The starting design is an antibody Fv set against a dihydroneopterin aldolase/epimerase domain-containing protein from Alphaproteobacteria. Its heavy chain (HC) lies across a charged, largely helical surface, while its light chain (LC) mostly meets the neighboring loops.

Target sequence: MKSTIELCNLELDLDVGTYANGDVVPDRHVLDLTLSIDPSLVLIAEDEMERVFDYDPLIERITALAEERHYETQERFLTLILDVCADYAEIKQIALFLRKGPVSNSSGTLGIRLALNEDDLARHRARSYK

Starting design: VH: EVQLVQSGAEVKKPGASVKVSCEASGYIFRHYDINWVRQATGQGPEWMGWMYLSDGDTGYAQKFQGRVTLTGDTSISTAYMELSSLRSEDTAVYYCARLIVYYKYGRLTYSMLWGRGTLVTVSS VL: DIVMTQSPSILSASVGDRVTITCRASQTVKNRVAWYQQKPAEAPKLLIYKASNLQSGVPSRFSGSGSGTEFTLTISSLQPDDFGIYYCQQRYRSEWNFGQGTKVEIK

Folding the sequences together gives this model.
């Protein structure tokens, strides 16, 4: 049995990259986040908020990270999002998709997709503490 | 509840260094930028830099580049600002601060959390 | 660094007056401007974020506008508690550059 939390089409006020005059500057950054969680956090016996995964702090932190500083790369921002997600023991697998638009040639979208299975995430957690 | 607790006032001589601490409580500290701002009497605030405690990443204002060092210790939820080669012009109150983002009625809301400030006096 | 220039430096006004403070950035900062009020011996208090969004708990007589390089803070009807120093701040490009301040004082 599989269960996920899916945050789809989160628009972020993200400051990424350095652009010269005349460059096409993306004005839209969008994040999809898929979190694999234990089915017991979905199939709950009583209607209580303490029985489910509280994703509000996660969204708050992601939004703050996007707005606190400039990033030269989308990859750096995704790395920080992964670090935040990794602090939640309830999360077993993570898929991230961050994209920007428009890009050169007028309208296109350029994005980065990262997926960590349970073993990948366990290895990441082991390395995050220093 | 949620607060930034700074170290006490310091008196230093020109040419010395000072290290101000900022201890966070009531939230997961490692996943937020901490910013440092100073303000001399009768002057506007001056931003010094930011640090991301989780990996030690930093950014410094050009005015302080080479004299300021931001560090932290996640095990005690504490950020540090060290300013070297002190001059009388460095006499100021030094603040740590962070952006707060939270939901209220399904809407993202913004605020600022400031430490109480640390007076650093540089006298010859 | 981005320079934020406020005007006026001093603004004399009476209770009930409409006051406007402007802040100009040396280059575009999009909408990443905040406004602060500071009382003596206190840390700055956030009033407005992202140019026009009123911080929770701040009276509705405060408003902000602008984008790019020109920003304004408006107090529609000045109250006794509103005398103090006001600062704009930009947060574009990971920088927190402040304006030099505007003192709002009793006429």
């Amino acid at each position: 049995m599989k269960s996920t939390i899916e945050l789809c089409n989160l628009e972020l006020d993200l400051d990424v990259g350095t652009y010269a005059n005349g460059d096409v500057v993306p004005d839209r950054h969008v994040l999809d986040l898929t979190l694999s969680i234990d089915p017991s956090l979905v199939l709950i016996a009583e209607d209580e908020m303490e029985r489910v995964f509280d994703y509000d702090p996660l969204i708050e932190r992601i939004t703050a990270l996007a707005e606190e500083r400039h990033y030269e790369t989308q990859e750096r921002f995704l790395t920080l999002i992964l670090d935040v997600c990794a602090d939640y023991a309830e999360i077993k697998q993570i898929a991230l998709f961050l994209r920007k638009g428009p890009v050169s040639n007028s309208s296109g979208t350029l994005g980065i997709r990262l997926a960590l299975n349970e073993d990948d995430l366990a290895r990441h957690r082991a390395r995050s503490y220093k | 509840e949620v607060q930034l607790v700074q170290s006490g006032a310091e008196v230093k001589k020109p040419g010395a260094s000072v290290k101000v601490s900022c201890e966070a409580s009531g939230y997961i500290f490692r996943h937020y930028d901490i910013n440092w701002v100073r303000q001399a009497t009768g002057q506007g605030p001056e931003w010094m830099g930011w640090m991301y405690l989780s990996d030690g990443d930093t950014g410094y204002a050009q005015k302080f580049q080479g004299r300021v060092t931001l560090t932290g210790d996640t095990s005690i939820s504490t950020a540090y600002m060290e300013l070297s080669s002190l001059r009388s012009e460095d006499t100021a109150v030094y603040y740590c601060a962070r952006l707060i983002v939270y939901y209220k009625y399904g809407r993202l809301t913004y605020s600022m959390l400031w430490g109480r400030g640390t007076l650093v006096t540089v006298s010859s | 660094d981005i320079v934020m220039t406020q005007s006026p430096s001093i603004l004399s006004a009476s209770v009930g007056d409409r006051v406007t403070i402007t802040c100009r950035a040396s280059q575009t900062v999009k909408n990443r401007v905040a406004w602060y009020q500071q009382k003596p011996a206190e840390a700055p208090k956030l009033l407005i974020y992202k140019a026009s969004n009123l911080q929770s708990g701040v009276p509705s007589r405060f408003s902000g506008s602008g984008s790019g390089t020109e920003f304004t803070l408006t107090i529609s009807s000045l109250q006794p508690d509103d005398f103090g120093i006001y600062y704009c701040q930009q947060r574009y490009r990971s920088e927190w550059n402040f304006g030099q301040g505007t003192k709002v004082e009793i006429k």

Binder residues carry an HC or LC prefix and are numbered sequentially along each chain; unprefixed residues belong to the target. CDR-H3 follows the acidic helix from Asp56 to Glu68, CDR-H2 faces Arg69 and Arg76, and CDR-H1 reaches Asp87. The light chain offers positive charges to Asp13 and Asp15.

Every structure here, like every gain, loss or tie, is a computational estimate rather than a measurement. Each candidate is built on the baseline, the best design so far.

## Candidate 1

Problem: HC Asp57 forms a salt bridge with Arg69, and HC Tyr110 hydrogen-bonds to Glu67. What comes of HC Asp57 to Arg plus HC Tyr110 to Lys?

Solution: Predicted binding is about the same, so the baseline stays. HC Lys110 pairs with Glu67, while HC Arg57 sits near the like-charged Arg76. Attraction and repulsion may cancel.

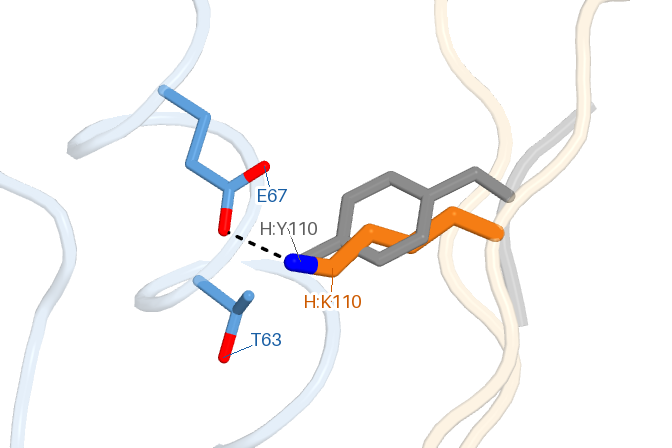
HC Tyr110 to Lys, with the old side chain gray, the new one orange, and target Thr63 and Glu67 blue. These views use one predicted model apiece and draw its polar contacts as dashes; only those that persist from model to model count as bonds in the text.

## Candidate 2

Problem: HC Tyr52 rests against Leu65, Arg69 and Leu80; LC Ser94 touches Arg69 and hydrogen-bonds to the His70 backbone. How do HC Tyr52 to Leu and LC Ser94 to Arg fare?

Solution: Computed binding goes down sharply. No reliable pose emerges, so contacts cannot explain the drop, though a bulky arginine may fit poorly beside Arg69.

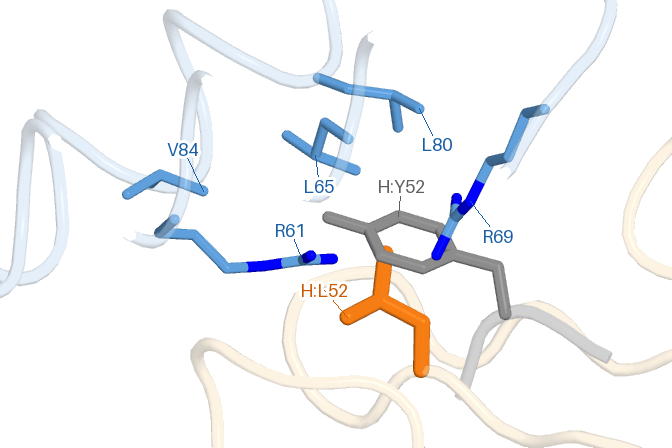
HC Tyr52 to Leu, with target Leu65, Arg69 and Leu80.

## Candidate 3

Problem: HC Tyr103 lies along Asp56, Ile59 and Glu60, and HC Tyr110 meets Glu67. What follows from HC Tyr103 to Asp with HC Tyr110 to Asn?

Solution: Predicted affinity hardly moves. Neither new residue keeps a stable contact, but the pose shifts and HC Phe29 reaches Asp87 and Tyr88, perhaps compensating.

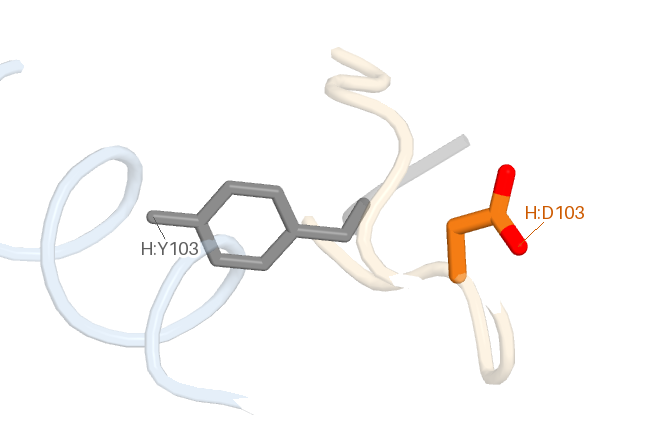
HC Tyr103 to Asp, with the old binder overlaid on the new pose.

## Candidate 4

Problem: HC Tyr52 to Phe removes the hydroxyl from the ring facing Leu65, Arg69 and Leu80. Does it matter?

Solution: The candidate is about level by the score. Phenylalanine keeps the same neighbors, suggesting that the hydroxyl adds little.

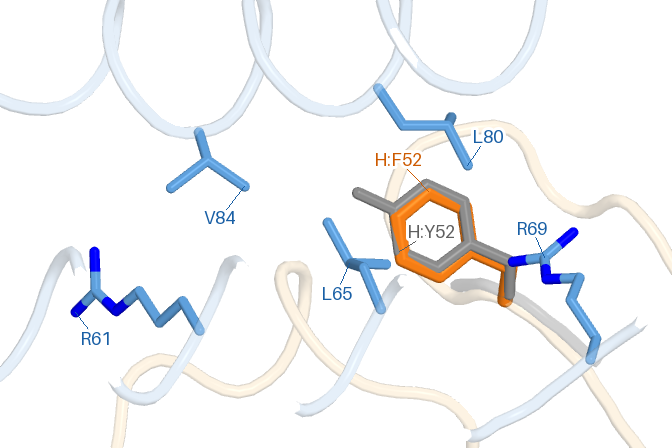
HC Tyr52 to Phe, with target Leu65, Arg69 and Leu80.

## Candidate 5

Problem: HC Tyr103 lines the acidic helix, and LC Ser94 adjoins Arg69 and His70. What do HC Tyr103 to Asp and LC Ser94 to Leu do together?

Solution: Predicted binding is far weaker, and the complex cannot be placed with confidence. The aspartate was tolerated in candidate 3, so suspicion falls on bulk at LC position 94, although neither large residue was tested there alone.

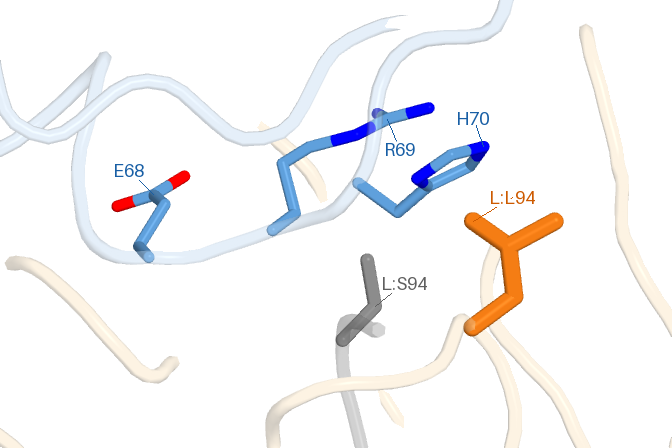
LC Ser94 to Leu, with target Glu68, Arg69 and His70.

## Candidate 6

Problem: HC Tyr52 to Thr puts a short polar side chain where the ring meets Leu65, Arg69 and Leu80. How does the design respond?

Solution: Computed binding holds steady. A hydrogen bond to Arg69 replaces the ring's packing, so an aromatic residue seems optional here.

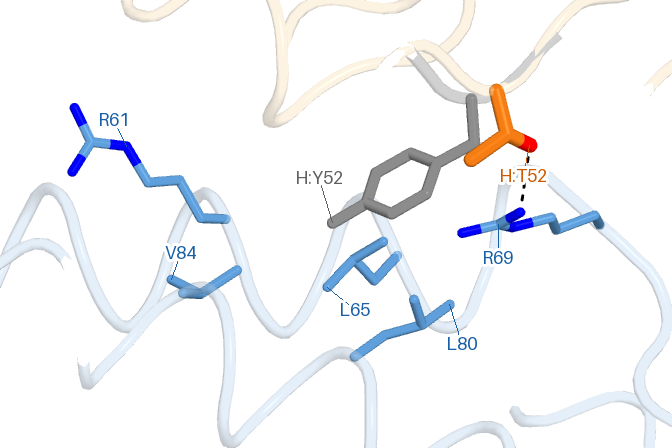
HC Tyr52 to Thr, with target Leu65, Arg69 and Leu80.

## Candidate 7

Problem: HC Tyr52 covers Leu65, Arg69 and Leu80, while HC Tyr103 covers Asp56, Ile59 and Glu60. What about HC Tyr52 to Phe with HC Tyr103 to Ser?

Solution: Predicted affinity is essentially unchanged. Both positions keep their neighbors, and Asp56 gains hydrogen bonds from HC Ser103 and the backbones of HC Tyr105 and HC Gly106. These may make up for the lost ring.

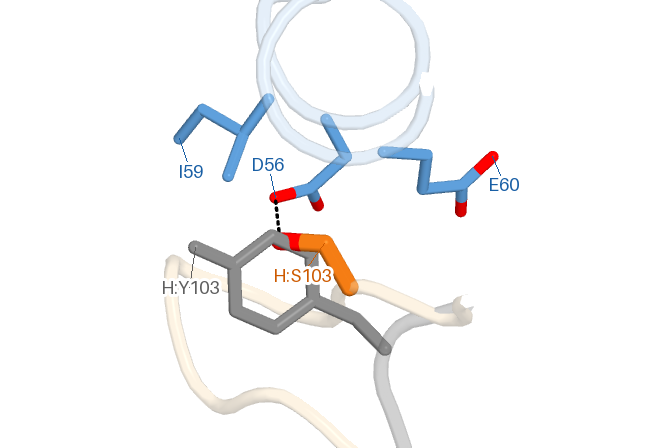
HC Tyr103 to Ser, with target Asp56, Ile59 and Glu60.

## Candidate 8

Problem: LC Ser94, in CDR-L3, leans on Arg69 and bonds to the His70 backbone. What does LC Ser94 to Gly do?

Solution: This candidate is predicted to bind better and becomes the baseline. Glycine only grazes Asp15 and His70, but the pose shifts: HC Val101 gains a backbone hydrogen bond to Glu68, while HC His31 releases Val84 and Asp87. A smaller, more flexible residue may let the Fv settle differently, which fits the losses in candidates carrying arginine or leucine here.

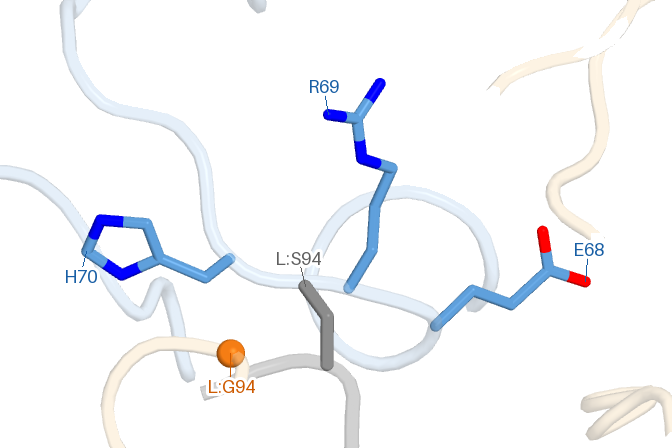
LC Ser94 to Gly, with target Glu68, Arg69 and His70.

## Candidate 9

Problem: HC Tyr103 now touches Glu60 and Thr63; LC Arg93 hydrogen-bonds to Asp15 and Gly17 and rests on His70. How do HC Tyr103 to Lys and LC Arg93 to Leu compare?

Solution: By the score, it is roughly a tie. The lysine holds Glu60, and the leucine only brushes the target. HC His31 regains its bond to Asp87, possibly offsetting the lost light-chain bonds.

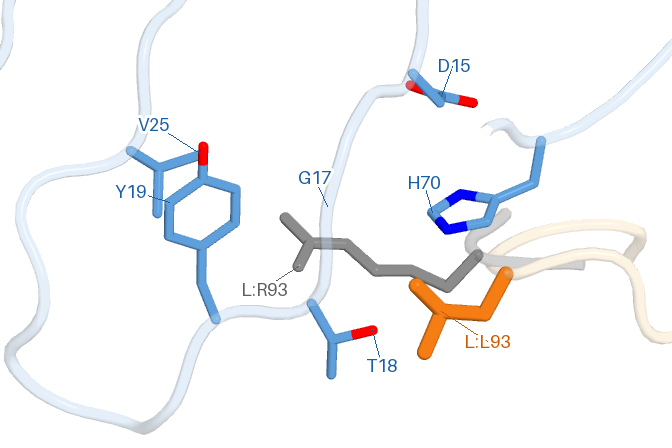
LC Arg93 to Leu, with target Asp15, Gly17, Thr18 and His70.

## Candidate 10

Problem: HC Asp33 skims Glu68 and Arg69, and HC Leu108 sits against Thr63 and Glu67. What is the effect of HC Asp33 to Arg plus HC Leu108 to Gln?

Solution: Predicted affinity decreases. The arginine bonds to the Glu68 backbone and the glutamine to Thr63, while the pose moves and HC Val101 loses Glu68. A long cation near Arg69 or the loss of leucine's nonpolar surface could be responsible; this pair cannot separate them.

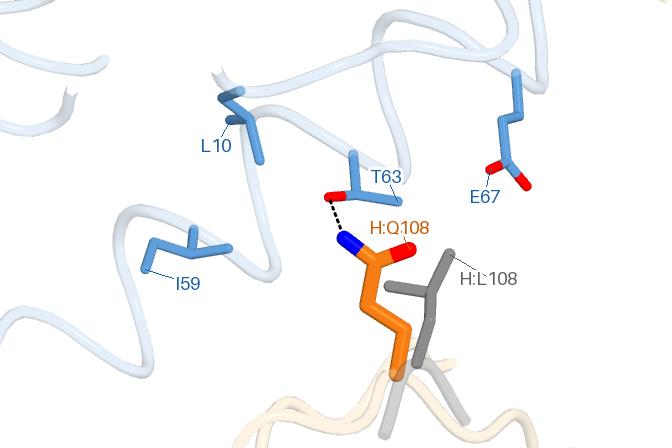
HC Leu108 to Gln near target Thr63 and Glu67, with the old binder overlaid on the new pose.

## Candidate 11

Problem: HC Tyr103 contacts Glu60 and Thr63, and LC Arg93 contacts Asp15, Gly17 and His70. Where do HC Tyr103 to Leu and LC Arg93 to Lys lead?

Solution: Computed binding stays about where it was. In a shifted pose, the leucine spans Asp56, Ile59 and Glu60, and the lysine forms a salt bridge with Asp15. Each seems an adequate stand-in, preserving packing or charge.

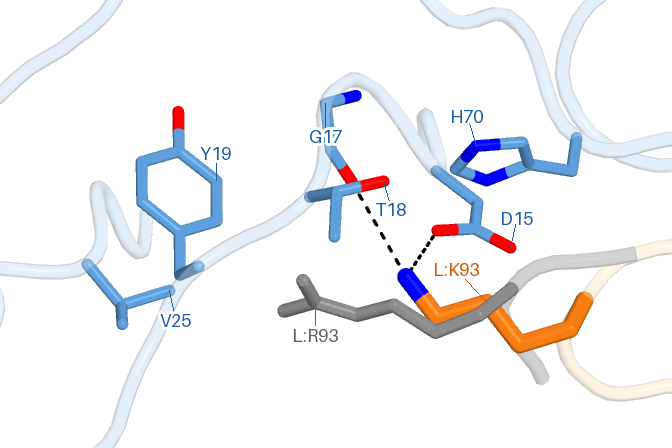
LC Arg93 to Lys, with target Asp15, Gly17 and His70.

## Candidate 12

Problem: HC Leu99 touches Glu68, and HC Tyr103 touches Glu60 and Thr63. What happens with HC Leu99 to Met and HC Tyr103 to Phe?

Solution: The design is predicted to bind about equally well. Methionine reaches Ala64, Glu67 and Glu68, and phenylalanine lies along Asp56, Ile59 and Glu60. HC Val101 loses Glu68 as the pose moves, so packing may simply be redistributed.

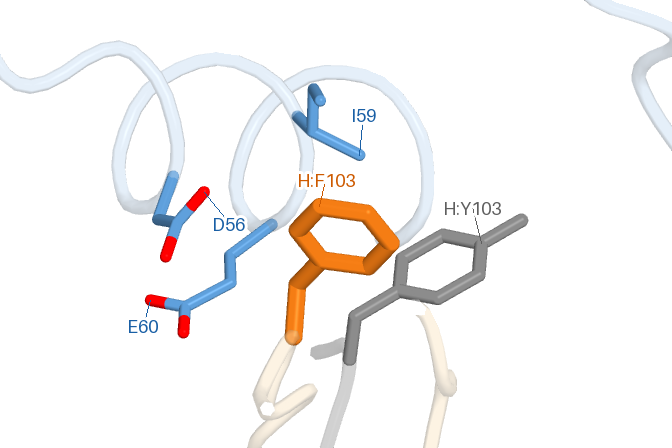
HC Tyr103 to Phe near target Asp56, Ile59 and Glu60, with the old binder overlaid on the new pose.

## Candidate 13

Problem: HC Tyr102 has no consistent partner, whereas LC Arg32 forms a salt bridge with Asp13. How do HC Tyr102 to His and LC Arg32 to Glu play out?

Solution: Little changes in predicted binding. The histidine grazes Glu60, and the glutamate puts negative charge beside Asp13. The pose shifts and HC His31 recovers Val84 and Asp87, which may mask the cost.

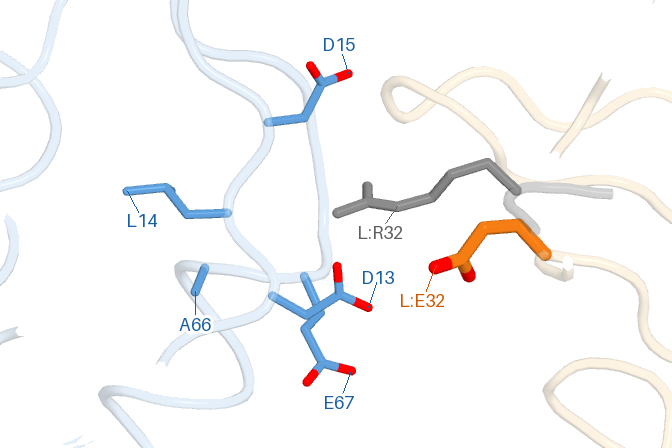
LC Arg32 to Glu, with target Asp13, Asp15 and Glu67.

## Candidate 14

Problem: HC Val101 nestles against Ala64, Glu67 and Glu68, with a backbone hydrogen bond to the last. What does HC Val101 to Pro bring?

Solution: The result is inferior by the score. The pose shifts, and proline retains only Ala64. Its rigid ring and missing amide hydrogen probably suit this stretch of CDR-H3 poorly.

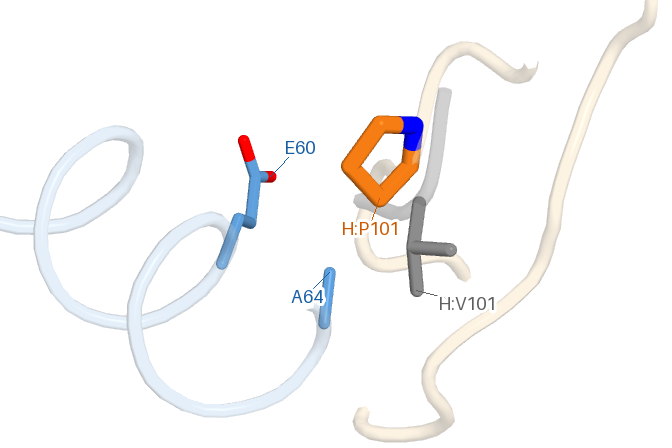
HC Val101 to Pro near target Glu60 and Ala64, with the old binder overlaid on the new pose.

## Candidate 15

Problem: HC Asp57 now scarcely reaches Arg69, and HC Tyr102 makes no lasting contact. What comes of HC Asp57 to Glu with HC Tyr102 to Lys?

Solution: Computed binding goes up, and both substitutions join the baseline. In the adjusted pose, HC Glu57 forms salt bridges with Arg69 and Arg76, while HC Lys102 lightly touches Glu60. Glutamate's extra reach is a plausible cause, though positive charge near the acidic helix may also help.

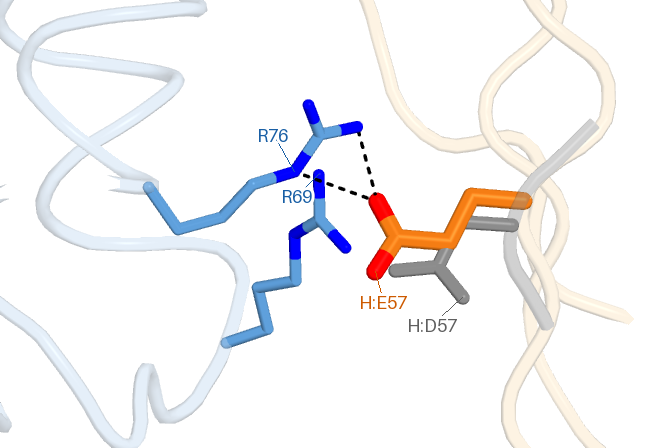
HC Asp57 to Glu near target Arg69 and Arg76, with the old binder overlaid on the new pose.

## Candidate 16

Problem: HC Asp33 now pairs with Arg69 but sits close to the like-charged Glu68; LC Arg32 pairs with Asp13. How do HC Asp33 to Ser and LC Arg32 to Tyr fare?

Solution: Predicted affinity increases, and both are carried forward. The pose shifts, with serine hydrogen-bonding to Glu68 and tyrosine lying against Asp13. Relief of repulsion at Glu68 may outweigh the lost salt bridges, but neither substitution was tested alone.

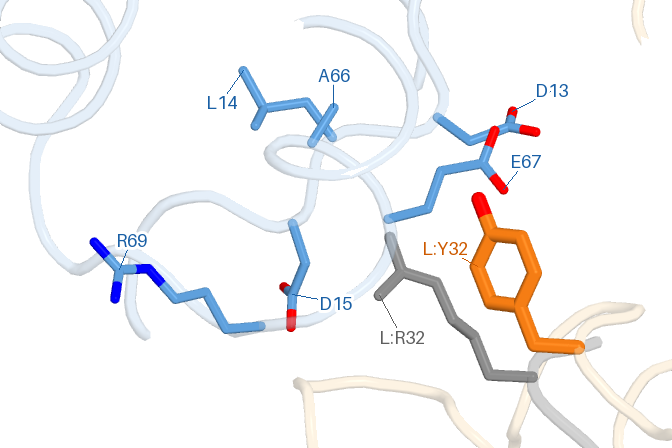
LC Arg32 to Tyr, with target Asp13, Asp15 and Glu67.

## Candidate 17

Problem: HC Ser54 just brushes Lys130, and HC Tyr103 lies along Asp56, Ile59 and Glu60. What follows from HC Ser54 to Met and HC Tyr103 to Gln?

Solution: Predicted binding is much weaker, so the baseline stays. Methionine meets Asp83 and Val84, while glutamine bonds to Asp56 and keeps Ile59 and the backbone bond to Glu60. These contacts do not explain the loss. Earlier tolerance at HC position 103 points tentatively to the methionine.

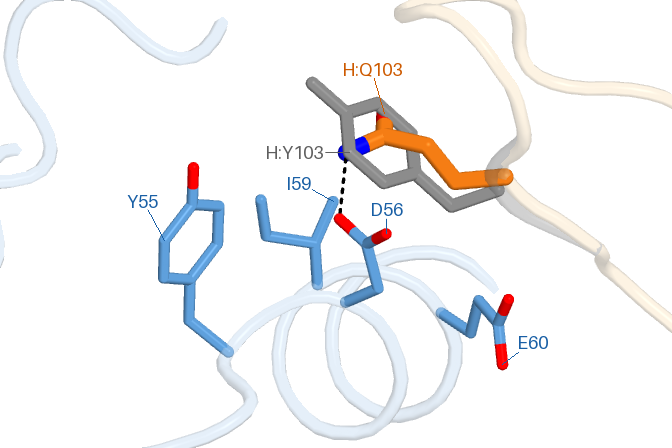
HC Tyr103 to Gln, with target Asp56, Ile59 and Glu60.

## What this target wants

The best design is candidate 16, predicted to bind far better than the start. It carries HC Asp33 to Ser, HC Asp57 to Glu, HC Tyr102 to Lys, LC Arg32 to Tyr and LC Ser94 to Gly, and its interface is modelled with confidence.

Final design: VH: EVQLVQSGAEVKKPGASVKVSCEASGYIFRHYSINWVRQATGQGPEWMGWMYLSDGETGYAQKFQGRVTLTGDTSISTAYMELSSLRSEDTAVYYCARLIVKYKYGRLTYSMLWGRGTLVTVSS VL: DIVMTQSPSILSASVGDRVTITCRASQTVKNYVAWYQQKPAEAPKLLIYKASNLQSGVPSRFSGSGSGTEFTLTISSLQPDDFGIYYCQQRYRGEWNFGQGTKVEIK

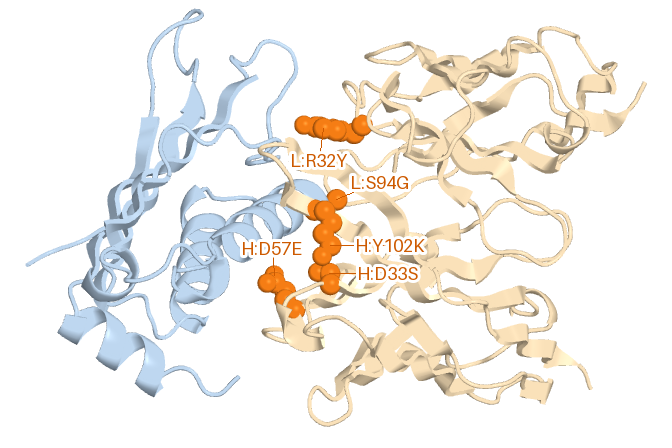
The final complex, with the target pale blue, the binder pale orange and the substituted side chains as orange spheres.

The predictions favor matching charge patch by patch. Acidic HC Asp55 and HC Glu57 face the Arg69 and Arg76 patch, while basic HC Arg30 meets Asp87, LC Lys50 meets Asp13 and Glu67, and LC Arg93 meets Asp15. Where Glu68 and Arg69 adjoin, small, neutral HC Ser33 is favored, in combination with LC Tyr32 against Asp13. HC Glu57 likewise shares its credit with HC Lys102.

Along the acidic helix, HC Val101, HC Tyr103, HC Leu108 and HC Tyr110 supply nonpolar and aromatic packing. HC positions 52 and 103 accept varied side chains without a predicted gain. The clearest single preference is glycine at LC position 94.

The predictions argue against proline at HC position 101. Less certainly, since the evidence comes from paired substitutions, they also disfavor bulk at LC position 94, methionine at HC position 54, and HC Arg33 combined with HC Gln108.